User: The target is a UPF0033 domain-containing protein from Rhodospirillales, possibly a single domain of it.

Target sequence: MTIEKKHFLDITADVCPMTFVKTRLLIEKMSSGENAEIRLVGAEPIENVPASVRELGHTVLKIEPEEQDSKSGDNIVHLLTIHKN

Starting nanobody: QVQLQESGGGSVQAGGSLRLSCVASGSISRIFITDWYRQAPGKQRELVAGIYPGGVTLYGDFVKGRFTISRDNAKNTVYLQMDSLKPEDTAVYYCAAFVRGRGGRPRMYWGHGTQVTVSS

Modelled complex:
């Protein structure tokens, strides 16, 4: 199945609970079957934003460092790809 | 750790109104989003309305201004006022709370649901 990216959110400047609020608002503007990319950084958002997407009943397709040559770590920006069911 | 109890459901004719209530108890200080969802038989659960920190509200597109979510913090209660009801609004309506747990990990808690039936 071809995954088509249609929505984008950058929460790299946000902290909990605003990271969750903005992610939730993004999802509610999406239609079923659409994808989104979310830029995020920090150990808490990297763990908890994908968890919140799953709690809402949607799919996390992947989460990976934004740059291929980036070192791993929680101070490296990650790109989270989600699918609204 | 959080318990949610819905009430206010029932049967109405199209064009009528109902007000649903969701009373929260338990560790309610950790709730940061309260939602109403609905699910009709054979369909996916869908967001009706949500109320966020600071009183920001969000509605599903199908609502089209007919429903209003509100909160009474003194009573730990979230309301859904439903006006201009249509037969397609027939569903079980669920209250849900998004809770910030230990370590910031999100958890959702659900009520048991209240039936809304709209007849033509």
């Amino acid at each position: 199945m071809t995954i088509e990216k249609k929505h984008f959110l950058d929460i790299t400047a946000d902290v909990c609970p605003m990271t969750f609020v903005k992610t939730r608002l993004l999802i509610e503007k999406m239609s079923s079957g659409e994808n989104a990319e979310i830029r995020l950084v920090g150990a808490e958002p990297i763990e908890n934003v994908p968890a919140s997407v799953r709690e809402l009943g949607h799919t996390v397709l992947k989460i990976e460092p934004e740059e291929q040559d980036s070192k791993s770590g929680d101070n490296i920006v990650h790109l989270l790809t989600i699918h609204k069911n | 750790q959080v318990q949610l109890q819905e009430s206010g459901g029932g049967s109405v004719q199209a064009g009528g109104s109902l007000r649903l209530s969701c009373v929260a108890s338990g560790s309610i200080s950790r709730i940061f989003i309260t939602d109403w969802y609905r699910q009709a038989p054979g369909k996916q659960r869908e967001l009706v309305a949500g109320i966020y920190p600071g009183g920001v509200t969000l509605y599903g597109d199908f609502v089209k201004g007919r429903f209003t979510i509100s909160r009474d913090n003194a009573k730990n209660t979230v309301y859904l006022q439903m006006d201009s009801l249509k037969p397609e609004d027939t569903a079980v309506y669920y209250c849900a709370a998004f809770v910030r747990g230990r370590g910031g990990r999100p958890r959702m808690y659900w009520g048991h649901g209240t039936q809304v039936t709209v007849s033509s």

What is the site like?

Advisor: It is mostly helical, mixing the target's nonpolar Pro17, Phe20, Val21, Ala51 and Leu56 with charged Arg24, Glu28, Glu44 and Glu55. All structures and binding effects here are computed, not measured. Numbering runs sequentially along each chain, without an antibody scheme.

User: What does D35G do?

Advisor: The modelled interface deteriorates. Binder Asp35 in CDR1 forms a salt bridge with target Arg24. Glycine cannot, which may explain why the variant has no reliable pose.

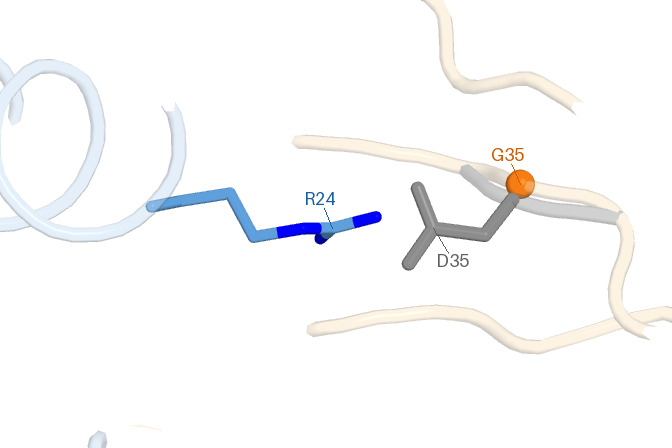
D35G overlaid on the earlier pose beside target Arg24, with the old side chain gray, the new residue orange and the target blue. These views use one predicted model apiece and draw its polar contacts as dashes; the discussion ignores those that don't recur across predictions.

User: And L58M?

Advisor: Predicted binding is about the same. Binder Leu58 in CDR2 rests against target Leu25. Methionine is also nonpolar, but its placement is uncertain.

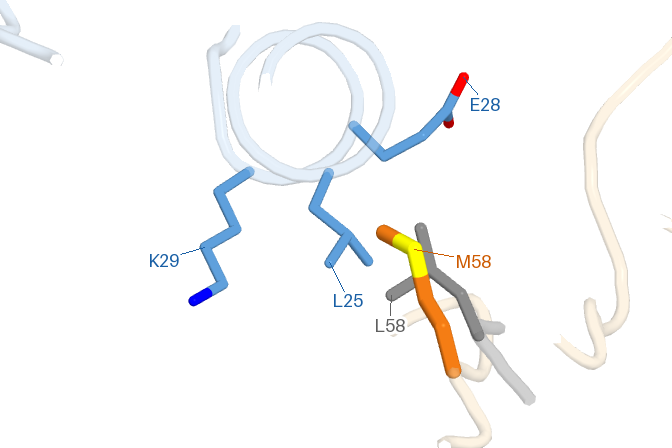
L58M with target Leu25, Glu28 and Lys29.

User: What about F32E?

Advisor: The prediction hardly moves. Binder Phe32 in CDR1 contacts target Pro17 and Phe20. A charge seems ill suited there, and without a dependable pose the result is unexplained.

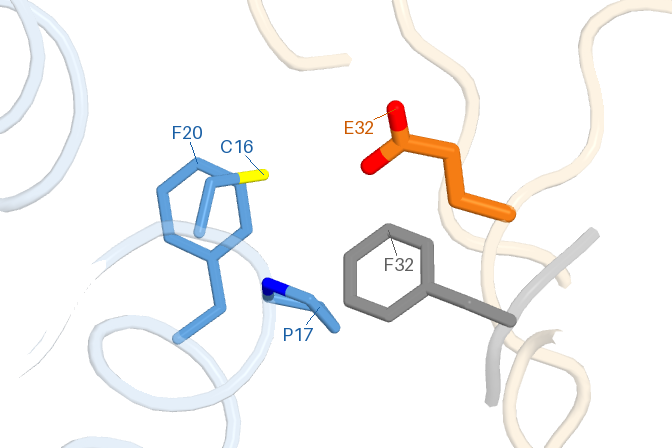
F32E with target Cys16, Pro17 and Phe20.

User: How does G103S+R105K fare?

Advisor: It is predicted to bind about as well, so the starting design remains the current lead. In the binder's CDR3, Gly103 only grazes target Asn48, and Arg105 skims Glu47, Asn48 and Ala51. There may be little to lose, though the variant's pose is unresolved.

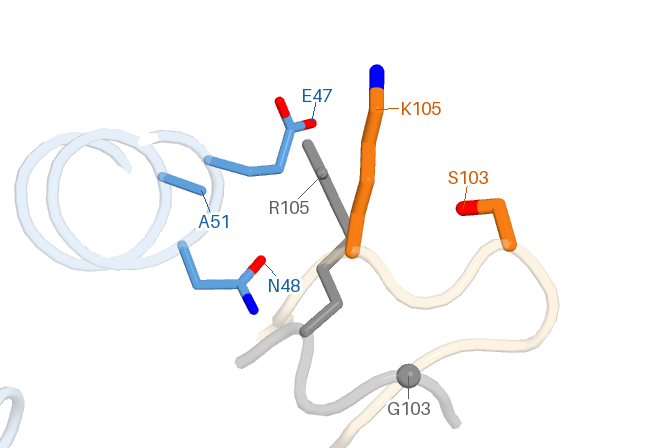
G103S+R105K with target Glu47, Asn48 and Ala51.

User: And P53T+P106L?

Advisor: The modelled interface improves, making this the current lead. Binder position 53 in CDR2 has no steady target contact either way. In CDR3, Leu106 keeps proline's contacts with target Phe20, Ala51 and Ser52 but leaves Asn48. Binder Tyr52 gains target Phe20, and binder Val56 replaces Phe32 against target Pro17. Leucine may fit this patch better, but neither change is tested alone.

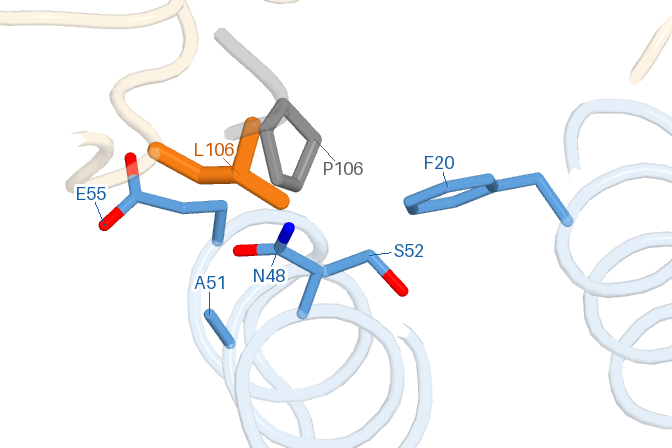
P106L with target Phe20, Asn48, Ala51, Ser52 and Glu55.

User: What happens with L106Y?

Advisor: It is predicted to bind worse. Tyrosine retains target Phe20 and hydrogen-bonds to Asn48, but gives up Ala51 and Ser52. Binder Arg100 also loses its salt bridge to target Glu44. The ring may be too bulky to sit where leucine does.

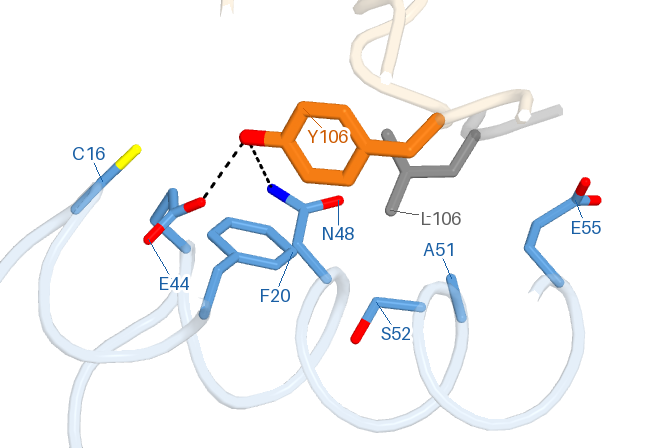
L106Y with target Cys16, Phe20, Glu44, Asn48, Ala51, Ser52 and Glu55.

User: And M108N?

Advisor: The modelled interface deteriorates sharply. Binder Met108 in CDR3 lies against target Glu55 and Leu56, with a backbone hydrogen bond to Glu55. Short, polar asparagine probably covers that surface poorly, and no trustworthy pose emerges.

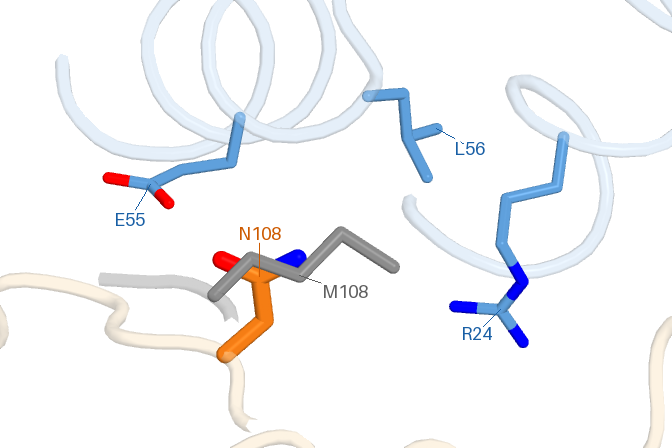
M108N with target Arg24, Glu55 and Leu56.

User: What about M108H?

Advisor: Predicted binding is again far worse, with no settled pose. A rigid, polar ring seems a poor substitute for methionine's nonpolar chain beside target Leu56.

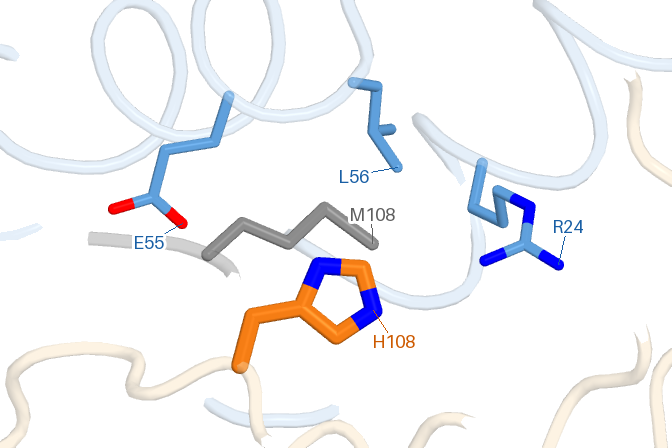
M108H with target Arg24, Glu55 and Leu56.

User: What does I33V+D35L do?

Advisor: The pair is predicted to bind far worse. In CDR1, binder Ile33 contacts target Phe20, while binder Asp35 pairs with target Arg24. Valine shortens one side chain, leucine removes the other's charge, and the complex cannot be placed reliably. The D35G round makes the charge a suspect, but valine may contribute.

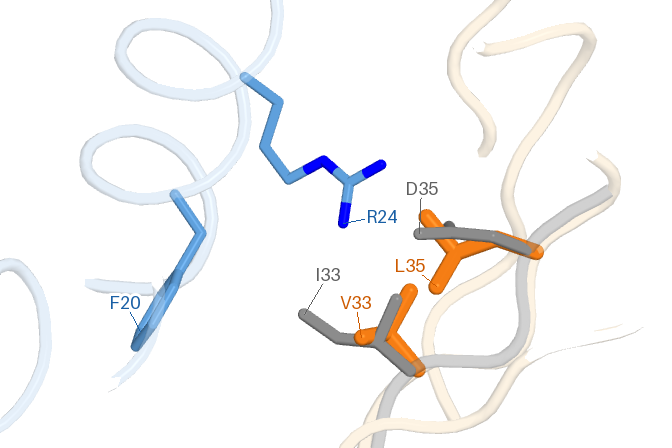
I33V+D35L overlaid on the earlier pose, with target Phe20 and Arg24.

User: And L106Y+R107K?

Advisor: The modelled interface deteriorates. Tyrosine again leaves target Ala51 and Ser52, now hydrogen-bonding to Glu44, which loses its salt bridge with binder Arg100. Binder Arg107 only brushes target Glu55, and lysine makes no steady contact. The outcome resembles that of L106Y alone.

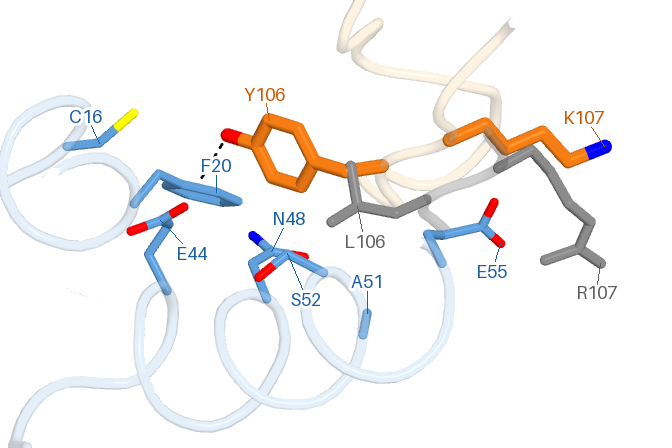
L106Y+R107K with target Cys16, Phe20, Glu44, Asn48, Ala51, Ser52 and Glu55.

User: How does Y59E fare?

Advisor: Predicted binding is worse. Binder Tyr59 in CDR2 scarcely reaches target Leu25, and glutamate finds no lasting partner on the target. Binder Tyr52 also loses target Phe20, so the effect may be indirect.

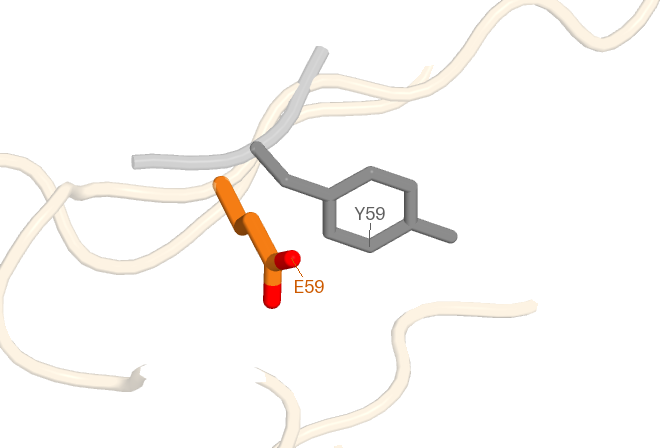
Y59E, with no target residue close enough to draw.

User: What about T34E+V99I?

Advisor: The modelled interface deteriorates. Neither binder position, in CDR1 and CDR3 respectively, steadily contacts the target before or after. Binder Phe32 gains target Cys16, while framework Leu47 loses its backbone hydrogen bond to target Glu28. The contacts do not show which change is responsible.

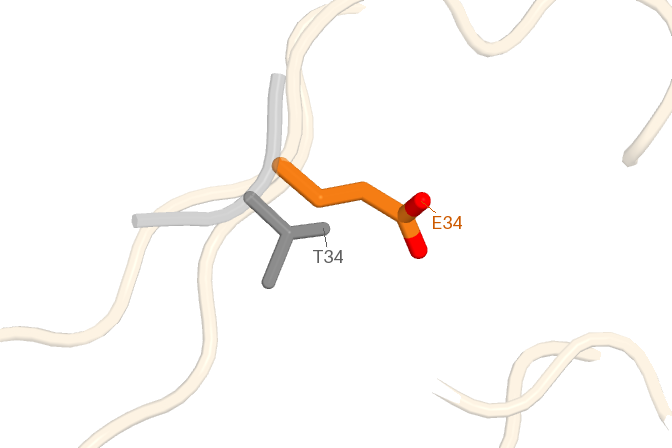
T34E, with no target residue near enough to show.

User: And Y52H?

Advisor: It is predicted to bind far better and becomes the current lead. Binder Tyr52 in CDR2 contacts target Pro17, Phe20 and Val21. Histidine keeps Pro17 and Val21 and hydrogen-bonds to Arg24, a bond tyrosine shows in the starting design but not just before this change. The smaller ring may combine that bond with close packing more comfortably.

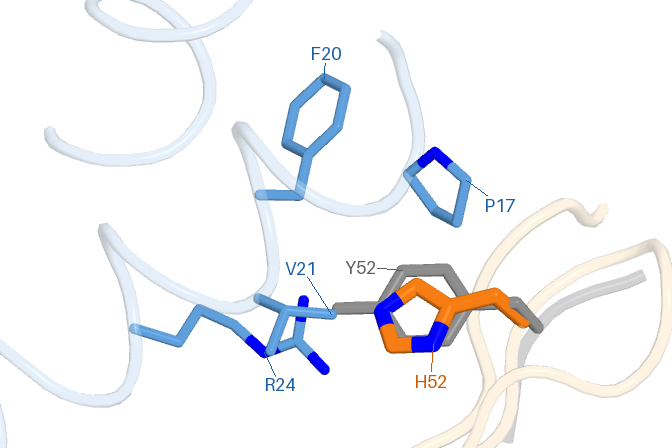
Y52H with target Pro17, Phe20, Val21 and Arg24.

User: What happens with M108L?

Advisor: The modelled interface improves, and the change joins the current lead. Leucine preserves methionine's contacts with target Glu55 and Leu56, including the backbone hydrogen bond, so contacts alone do not explain the gain. Unlike asparagine and histidine it stays nonpolar, and it may lose less flexibility on binding than methionine.

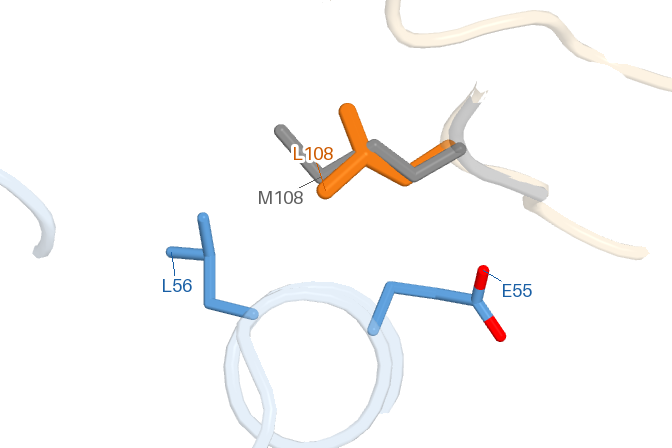
M108L with target Glu55 and Leu56.

User: What does I33Y+L106P do?

Advisor: Predicted binding becomes far worse. Binder Ile33 contacts target Phe20 and Arg24, whereas tyrosine keeps only Phe20. Proline, like leucine, meets target Ala51 and Ser52. Despite new contacts elsewhere, binder His52 loses target Val21 and its bond to Arg24. Tyrosine's bulk may disturb that region, but this round cannot separate the two changes.

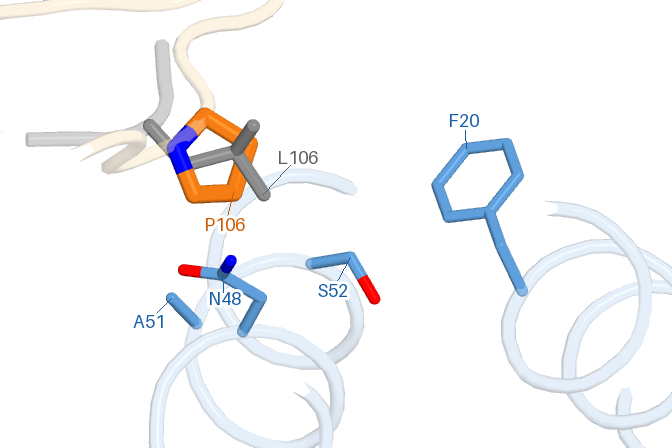
L106P with target Phe20, Asn48, Ala51 and Ser52.

User: And F98D?

Advisor: The modelled interface deteriorates greatly. Binder Phe98 in CDR3 covers target Ser52 and Leu56. Aspartate yields no convincing pose, plausibly because it removes the ring and brings a charge to a largely nonpolar patch near target Glu55.

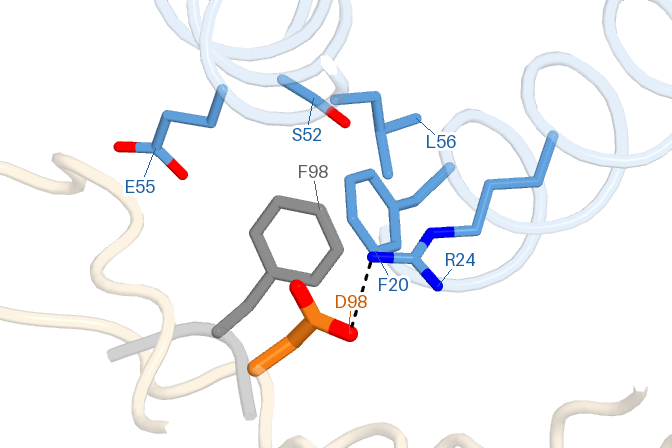
F98D with target Phe20, Arg24, Ser52, Glu55 and Leu56.

User: How does L58F fare?

Advisor: It is predicted to bind far worse. In the current lead, binder Leu58 contacts target Val21. Phenylalanine reaches both Val21 and Arg24, while binder His52 loses its contact with the former and its hydrogen bond to the latter. The ring may crowd histidine out; flexible methionine is roughly neutral here, though in the starting design.

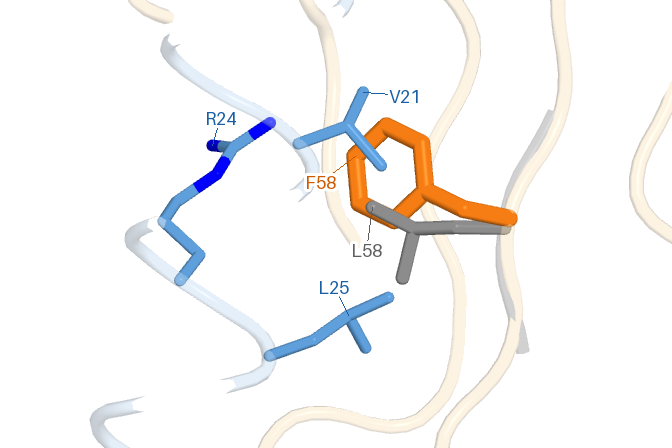
L58F with target Val21, Arg24 and Leu25.

User: Which design is best overall?

Advisor: The one carrying Y52H+P53T+P106L+M108L. It is predicted to bind far better than the start, with a confidently modelled interface.

Final sequence: QVQLQESGGGSVQAGGSLRLSCVASGSISRIFITDWYRQAPGKQRELVAGIHTGGVTLYGDFVKGRFTISRDNAKNTVYLQMDSLKPEDTAVYYCAAFVRGRGGRLRLYWGHGTQVTVSS

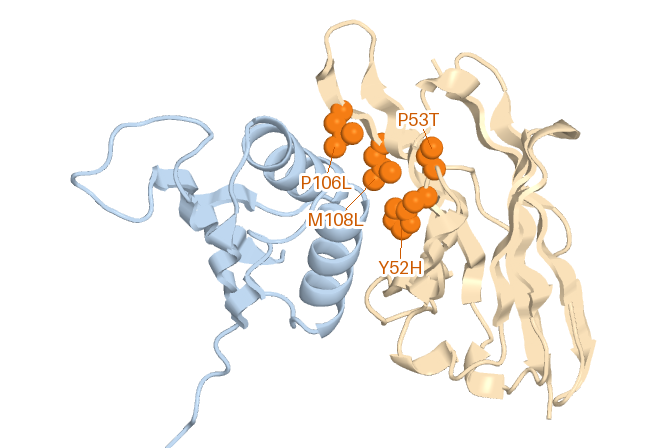
The whole final complex, with the target pale blue, the binder pale orange and side chains differing from the start as orange spheres.

User: What does this target want from a binder?

Advisor: The predictions favor an acid at binder position 35 and histidine at 52, both engaging target Arg24. Around them, nonpolar binder residues Phe32, Ile33, Val56 and Leu58 cover target Pro17, Phe20 and Val21.

For the target's stretch from Ala51 to Leu56, they favor hydrophobic CDR3 side chains: Phe98, Leu108 and probably Leu106. Binder Arg100 adds a salt bridge to target Glu44, and framework Tyr37, Arg45 and Leu47 also make contacts, though none of these is varied.

They argue against removing the charge at binder position 35, placing aspartate at 98 or polar residues at 108, and introducing large rings at 58, 106 and possibly 33. Glutamate at 59 is also disfavored, so even a position with little target contact is not necessarily free to change.